A methionine stands out from a β-strand of the target, a MaoC-like domain-containing protein from Actinomycetes. That strand and the helices and loops beside it form the site for a 71-residue minibinder.

The target sequence, which may be one domain of the protein, is: MTDLPPLTETTTLRRLVEYAGASGDFYDMHYDLDFARSLGHPELAVHGLLKAAYLGRLVTGWLEGRGRLAMLEVSYRGMDFRDRAHTCRGRVVSASGDRAELELWGEDDTGRRTTLGRAEVIYDEETPR

The starting binder is: MPWRREPVPGATVEVRPDPDSPVRDPRDAGALVVRVRFDPDGRQIDTPEDDADLARNVAAAARRLVGDARF

Every structure and binding effect described here comes from computation, and only experiments could confirm them.

The binder's third strand pairs with the target's strand through backbone hydrogen bonds to A70, L72 and V74. Its helix lies across target residues including Y19, S23, L49 and A53, and its tail reaches target D25 and Y27. Each variant is made from, and compared with, the best design so far, called the reference.

What happens with V33Y+D46R? Binder V33, on the pairing strand, rests against target E73, while binder D46, in a loop, only brushes target R57 and T60.

Predicted affinity stays about the same, so the starting design remains the reference. The tyrosine leans on target S75 instead of E73, the arginine stays at the fringe, and binder P22 picks up target R77. Position 33 seems to have traded one contact for another of similar worth.

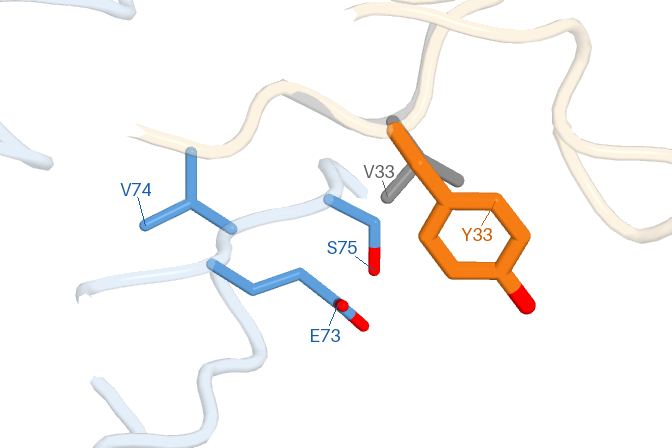
V33Y beside target E73, V74 and S75, with the old side chain in gray, the new one in orange and target residues in blue. Each close-up shows one of several predicted models, with close polar atoms joined by dashes; the discussion ignores those that don't recur across predictions.

And D20W, which puts a large aromatic group in place of a binder loop aspartate that grazes target R77?

The modelled interface is essentially unchanged in quality, and the mutation is left behind. Tryptophan only skims target Y76 and R77, while binder P48 and D51 lose contacts with target R15 and L50, respectively. Bulk probably adds little where it finds no surface to settle against.

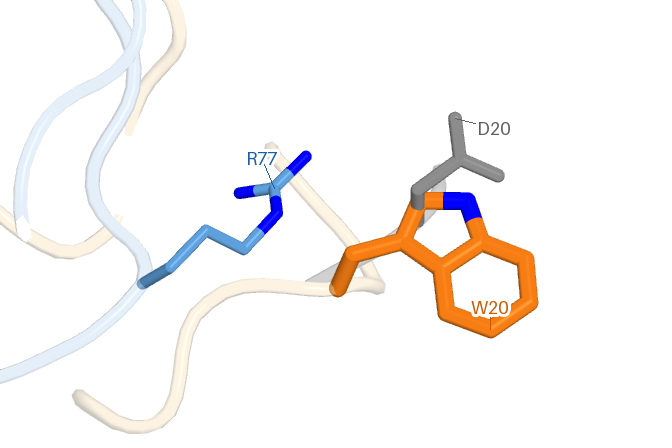
D20W with target R77.

In the binder helix, L54 lies against target A53. What does L54F do there?

Predicted affinity rises, and this variant becomes the reference. The phenylalanine covers target A52 as well as A53. Elsewhere, binder F71 gains a backbone hydrogen bond with target L49, and binder A55 loses touch with target S23. Alanines leave a shallow, nonpolar face on a helix, which plausibly suits a broad, flat ring.

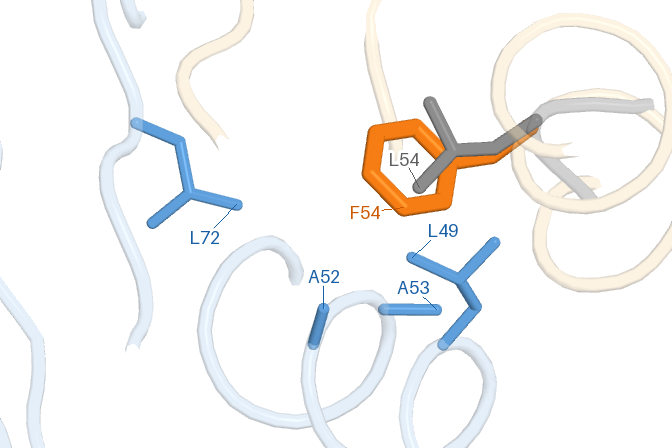
L54F among target L49, A52, A53 and L72.

Binder D46 sits at the edge of target R57 and T60. How does the design respond when D46A removes its charge?

The prediction holds steady, and so does the reference. Alanine has the same faint contact with the same neighbors, suggesting that the aspartate gains little from the nearby arginine. Opposite charges can be neighbors without forming a salt bridge.

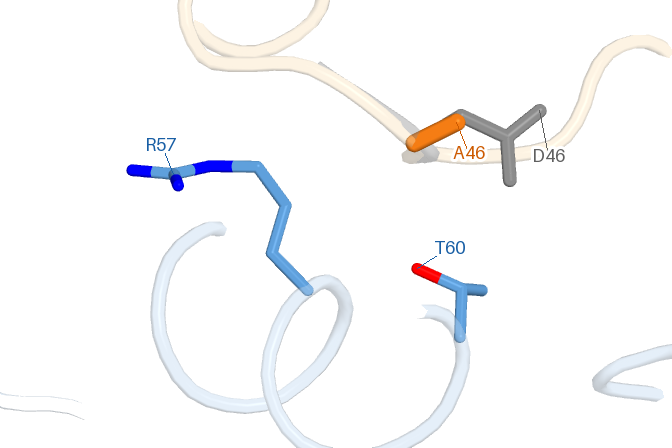
D46A near target R57 and T60.

What about R35Y on the pairing strand? Binder R35 lies over target M71 and E73 and forms a salt bridge with E73, but it is also near the like charge of target R118.

This variant is predicted to bind worse, so R35 stays. Tyrosine keeps the packing against M71 and E73 but cannot make the salt bridge, and contacts shift elsewhere, with binder R37 leaving target M71. The attraction to E73 apparently outweighs any repulsion from R118.

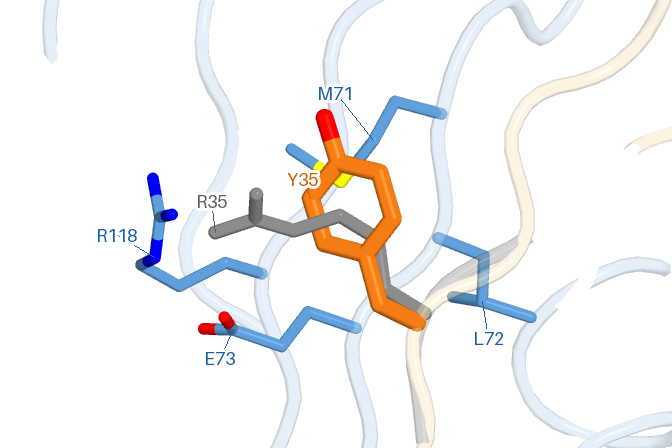
R35Y with target M71, L72, E73 and R118.

What should we expect from Q44T+A59V? Binder Q44 reaches from a loop to target R68 and L69, hydrogen bonding to the L69 backbone, and binder A59, in the helix, meets target S23.

The modelled interface deteriorates, and neither mutation is kept. The shorter threonine gives up the glutamine's contacts and only grazes target T60. Valine still meets S23, but binder R63 loses its hydrogen bond to that residue's backbone. Lost reach at position 44 is a plausible cause, although the two mutations cannot be judged separately.

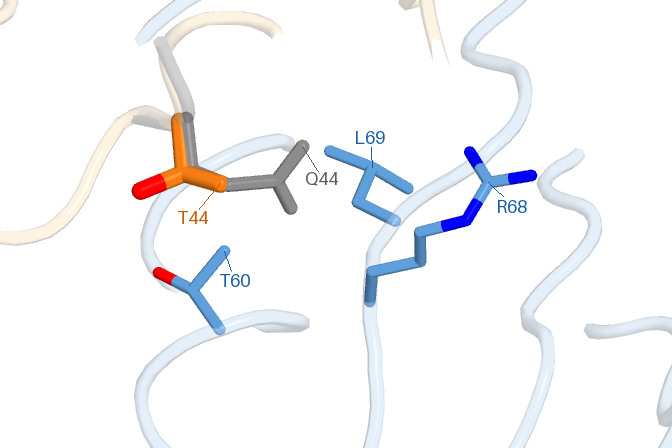
Q44T with target T60, R68 and L69.

Binder L32, on the pairing strand, makes only glancing contact with target V74, S75 and Y76, and binder R70, in the tail, rests on target Y27. How does L32S+R70W fare?

It comes out about level, leaving the reference in place. Serine is as peripheral as leucine was, while tryptophan touches target D25 as well as Y27. Contacts also appear elsewhere, including binder V34 against target L49, so added contacts need not mean higher predicted affinity.

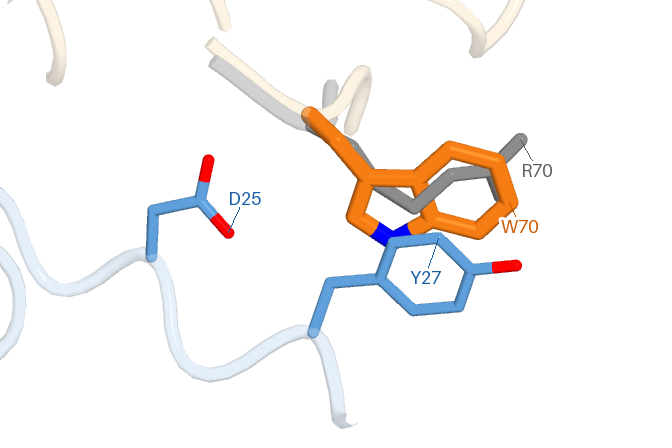
R70W beside target D25 and Y27.

Where does A29L lead, given that this binder loop alanine sits against target Y76?

The modelled interface improves, and A29L joins L54F in the reference. The leucine contacts target L49 instead. Binder F71 meanwhile gives up its packing and backbone hydrogen bond with L49 and settles against target G48, Y76 and M79. The likely benefit is that leucine and phenylalanine together cover this largely nonpolar patch more fully.

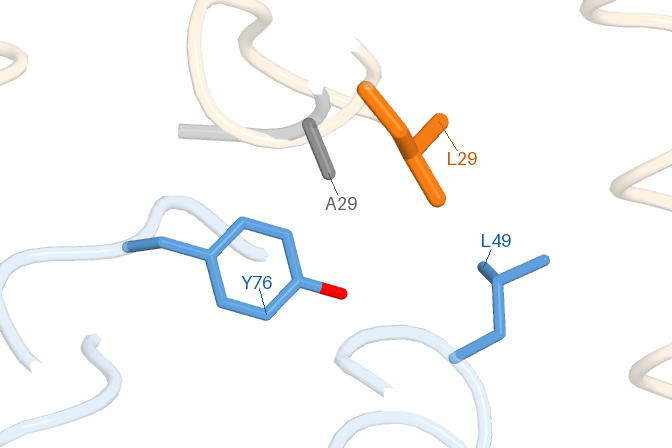
A29L with target L49 and Y76.

Does D20Y+D39Q make a difference? Both aspartates lie in binder loops, D20 just within reach of target R77 and D39 of target R68.

Predicted affinity hardly moves, and the pair is set aside. Tyrosine and glutamine remain only loosely associated with those arginines, so neither negative charge appears to be doing much.

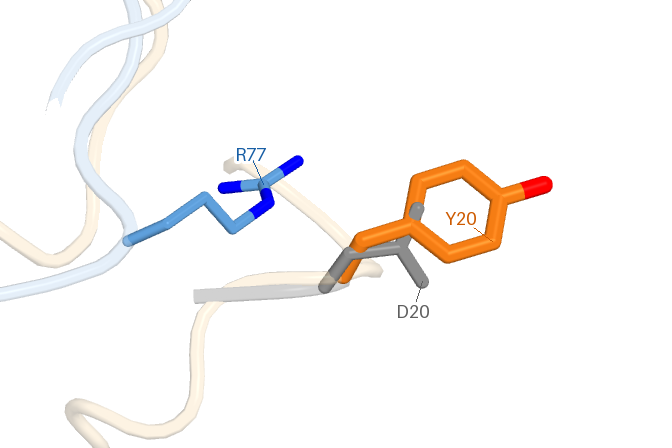
D20Y near target R77.

What of D20N alone, which keeps the shape of the binder aspartate bordering target R77 but makes it neutral?

Again there is no appreciable change, and the reference stands. Asparagine brushes R77 just as lightly, consistent with a position that is largely indifferent to charge.

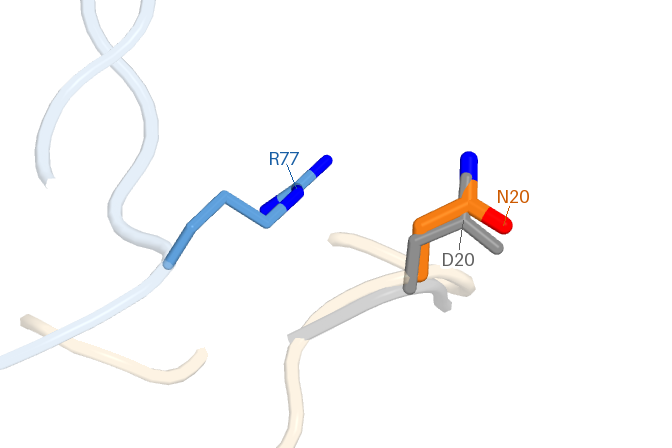
D20N near target R77.

With L29 now present, what does the reversal F54L do in the binder helix, where the ring covers target A52 and A53?

Predicted affinity falls, and F54 is retained. In this setting the leucine finds no stable contact with the target. Binder D51 also loses its salt bridge to target R15, F71 loses its hydrogen bond to target D25, and L29 shifts from target L49 to G48 and Y76. The ring may help seat the helix, with effects beyond its own contacts.

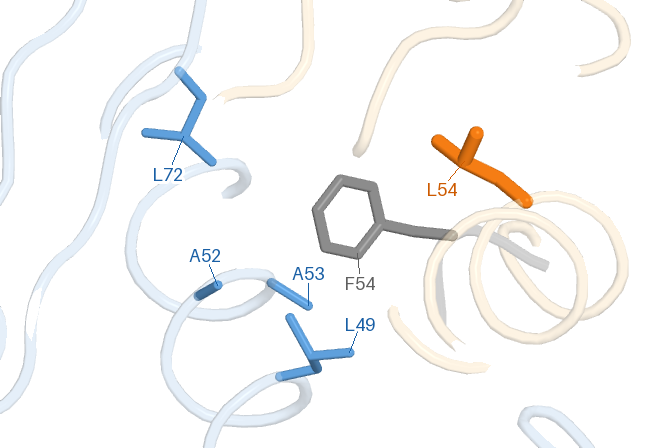
F54L among target L49, A52, A53 and L72.

D46E keeps the charge of the binder loop residue skirting target R57 and T60 and lengthens it by one carbon. Does the reach matter?

The variant is predicted to bind about as well as the reference and is not adopted. Glutamate does come to rest against T60, but this contact at the rim seems to be worth little.

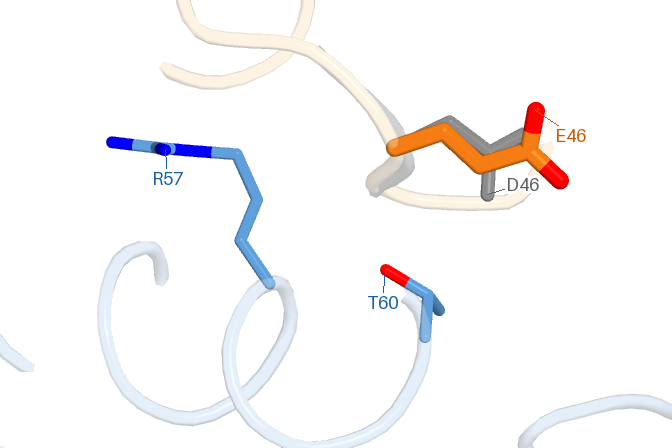
D46E near target R57 and T60.

How does R35Y behave in the reference that carries L29? The binder arginine still lies across target M71 and pairs with E73, close to R118.

Once more the modelled interface deteriorates, and the arginine is kept. Tyrosine preserves the local packing without the salt bridge, binder R37 again leaves M71, and binder L29 takes over from F71 at target G48 and Y76. The same result in two backgrounds strengthens the inference that the charge pair matters.

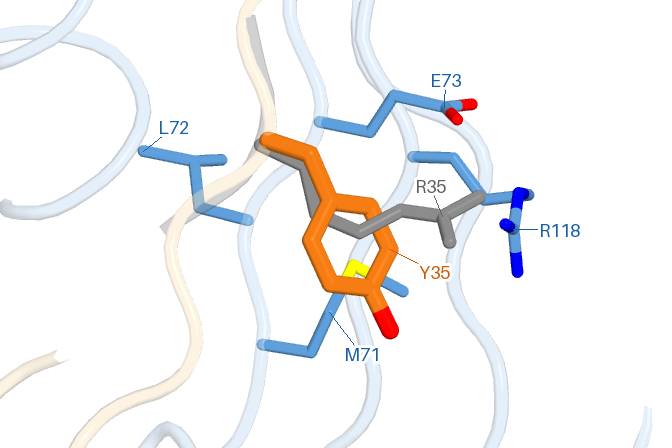
R35Y with target M71, L72, E73 and R118.

What if F54M puts a flexible nonpolar chain where the binder's ring meets target A52 and A53?

The design is predicted to bind worse, so phenylalanine stays. Methionine touches both alanines, so those contacts alone do not explain the result. Farther along the helix, binder A59 and R63 lose their hold on target S23, while R56 gains a hydrogen bond to the backbone of target A22. Taken with the leucine results, this suggests that the ring's shape and rigidity count.

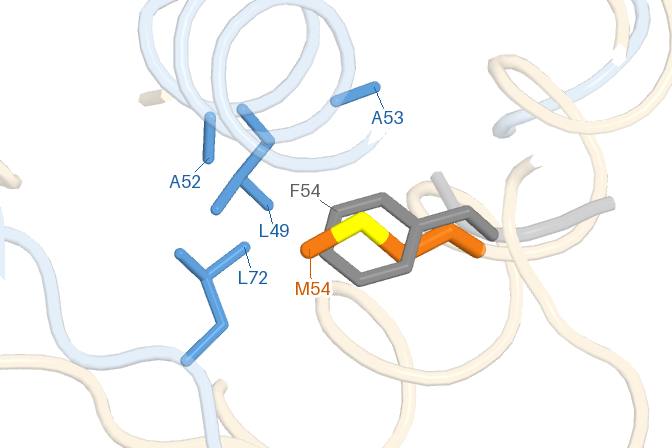
F54M among target L49, A52, A53 and L72.

Binder F38, on the pairing strand, lies against target L69 and A70, and its backbone hydrogen bonds to R68 and A70. What follows from F38D, which places an acid near that arginine?

Predicted affinity falls sharply, and the reference is unchanged. Aspartate forms a salt bridge with R68 and keeps the contacts with A70, but loses L69. Binder R37, P40 and Q44 also lose packing against target M71, R68 and L69, respectively. A surface charge pair probably cannot repay the loss of a ring that organizes this corner of the interface.

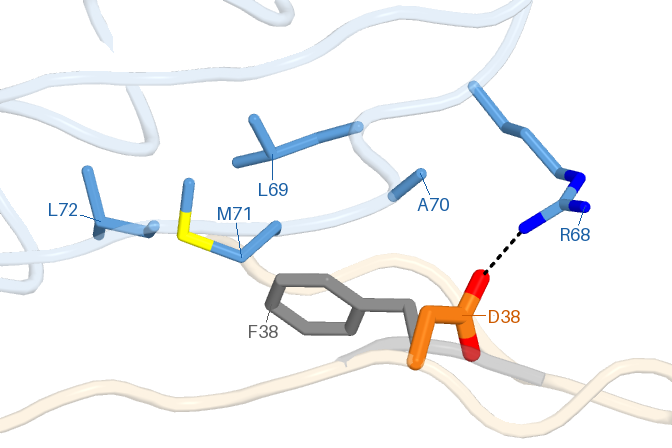
F38D along target R68, L69, A70, M71 and L72.

What comes of D20K+A52L? Binder D20 is marginal to target R77, and the binder's own A52, in its helix, scarcely reaches target A22.

This variant is predicted to bind better, and both mutations enter the reference. Lysine remains marginal, whereas leucine nestles among target R15, E18, Y19 and A22. Binder R63 adds a hydrogen bond to the backbone of target G24. Leucine is the likelier contributor, since it can lie against a tyrosine ring and the carbon stems of charged residues, but no variant tests either mutation alone.

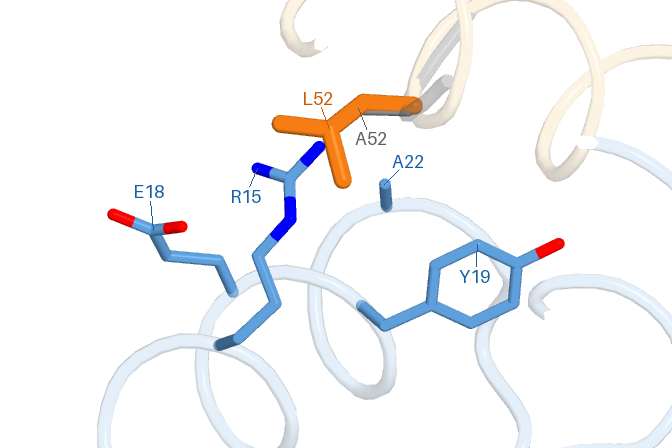
Binder A52L among target R15, E18, Y19 and A22.

Binder V34 pairs with target V74 through its backbone. What happens when V34D changes its side chain?

The modelled interface deteriorates severely, and V34 is kept. The binder can no longer be placed reliably on the target, so there are no new contacts to interpret. Valine favors β-strands, whereas aspartate suits them poorly and is costly to bury, so the mutation may disturb the pairing strand or the binder's fold.

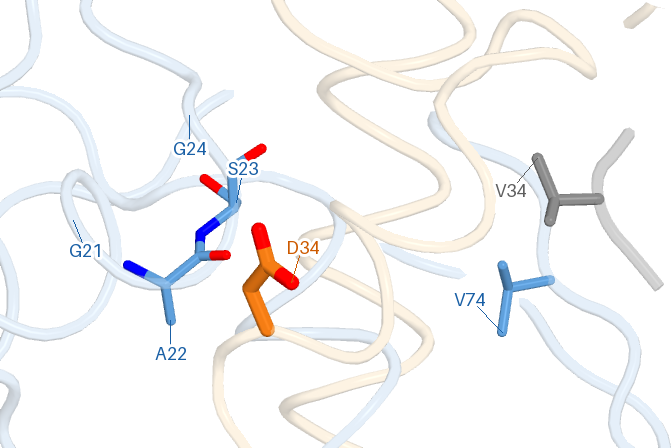
V34D laid onto the earlier design's pose, with target G21, A22, S23, G24 and V74.

The best design overall carries D20K+A29L+A52L+L54F. It is predicted to bind far better than the start, and its interface is modelled with confidence.

Its sequence is: MPWRREPVPGATVEVRPDPKSPVRDPRDLGALVVRVRFDPDGRQIDTPEDDLDFARNVAAAARRLVGDARF

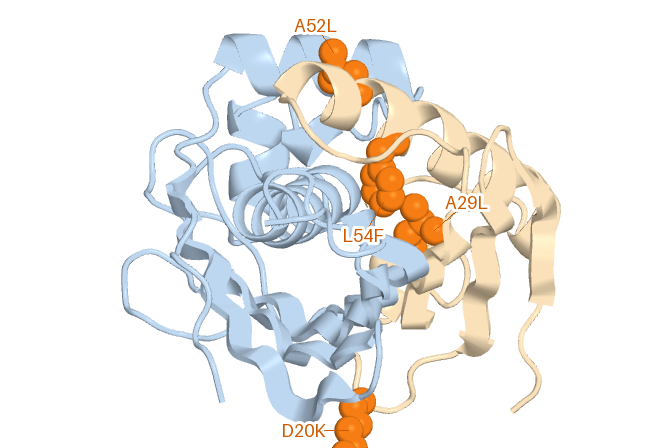
The whole final complex, with the target in pale blue, the binder in pale orange and the side chains that differ from the start as orange spheres.

What, then, does this target want from a binder? The predictions favor a strand whose backbone at positions 34, 36 and 38 pairs with target V74, L72 and A70. Along it they favor valine at 34, arginine at 35 opposite target E73, and phenylalanine at 38 against target L69 and A70. Glutamine at 44 may help secure this end, though it is changed only alongside another mutation.

In the binder helix, they favor an aromatic ring at 54 over target A52 and A53, and probably leucine at 52 beside target Y19, with D51 bridging to target R15 and R57. Leucine at binder position 29 suits target L49, with F71 covering the adjoining patch. Binder positions 20 and 46 tolerate varied side chains and appear to offer little. The changes to avoid, by these predictions, are aspartate at 34 or 38, trading the charge at 35 for tyrosine, and replacing the ring at 54 with leucine or methionine.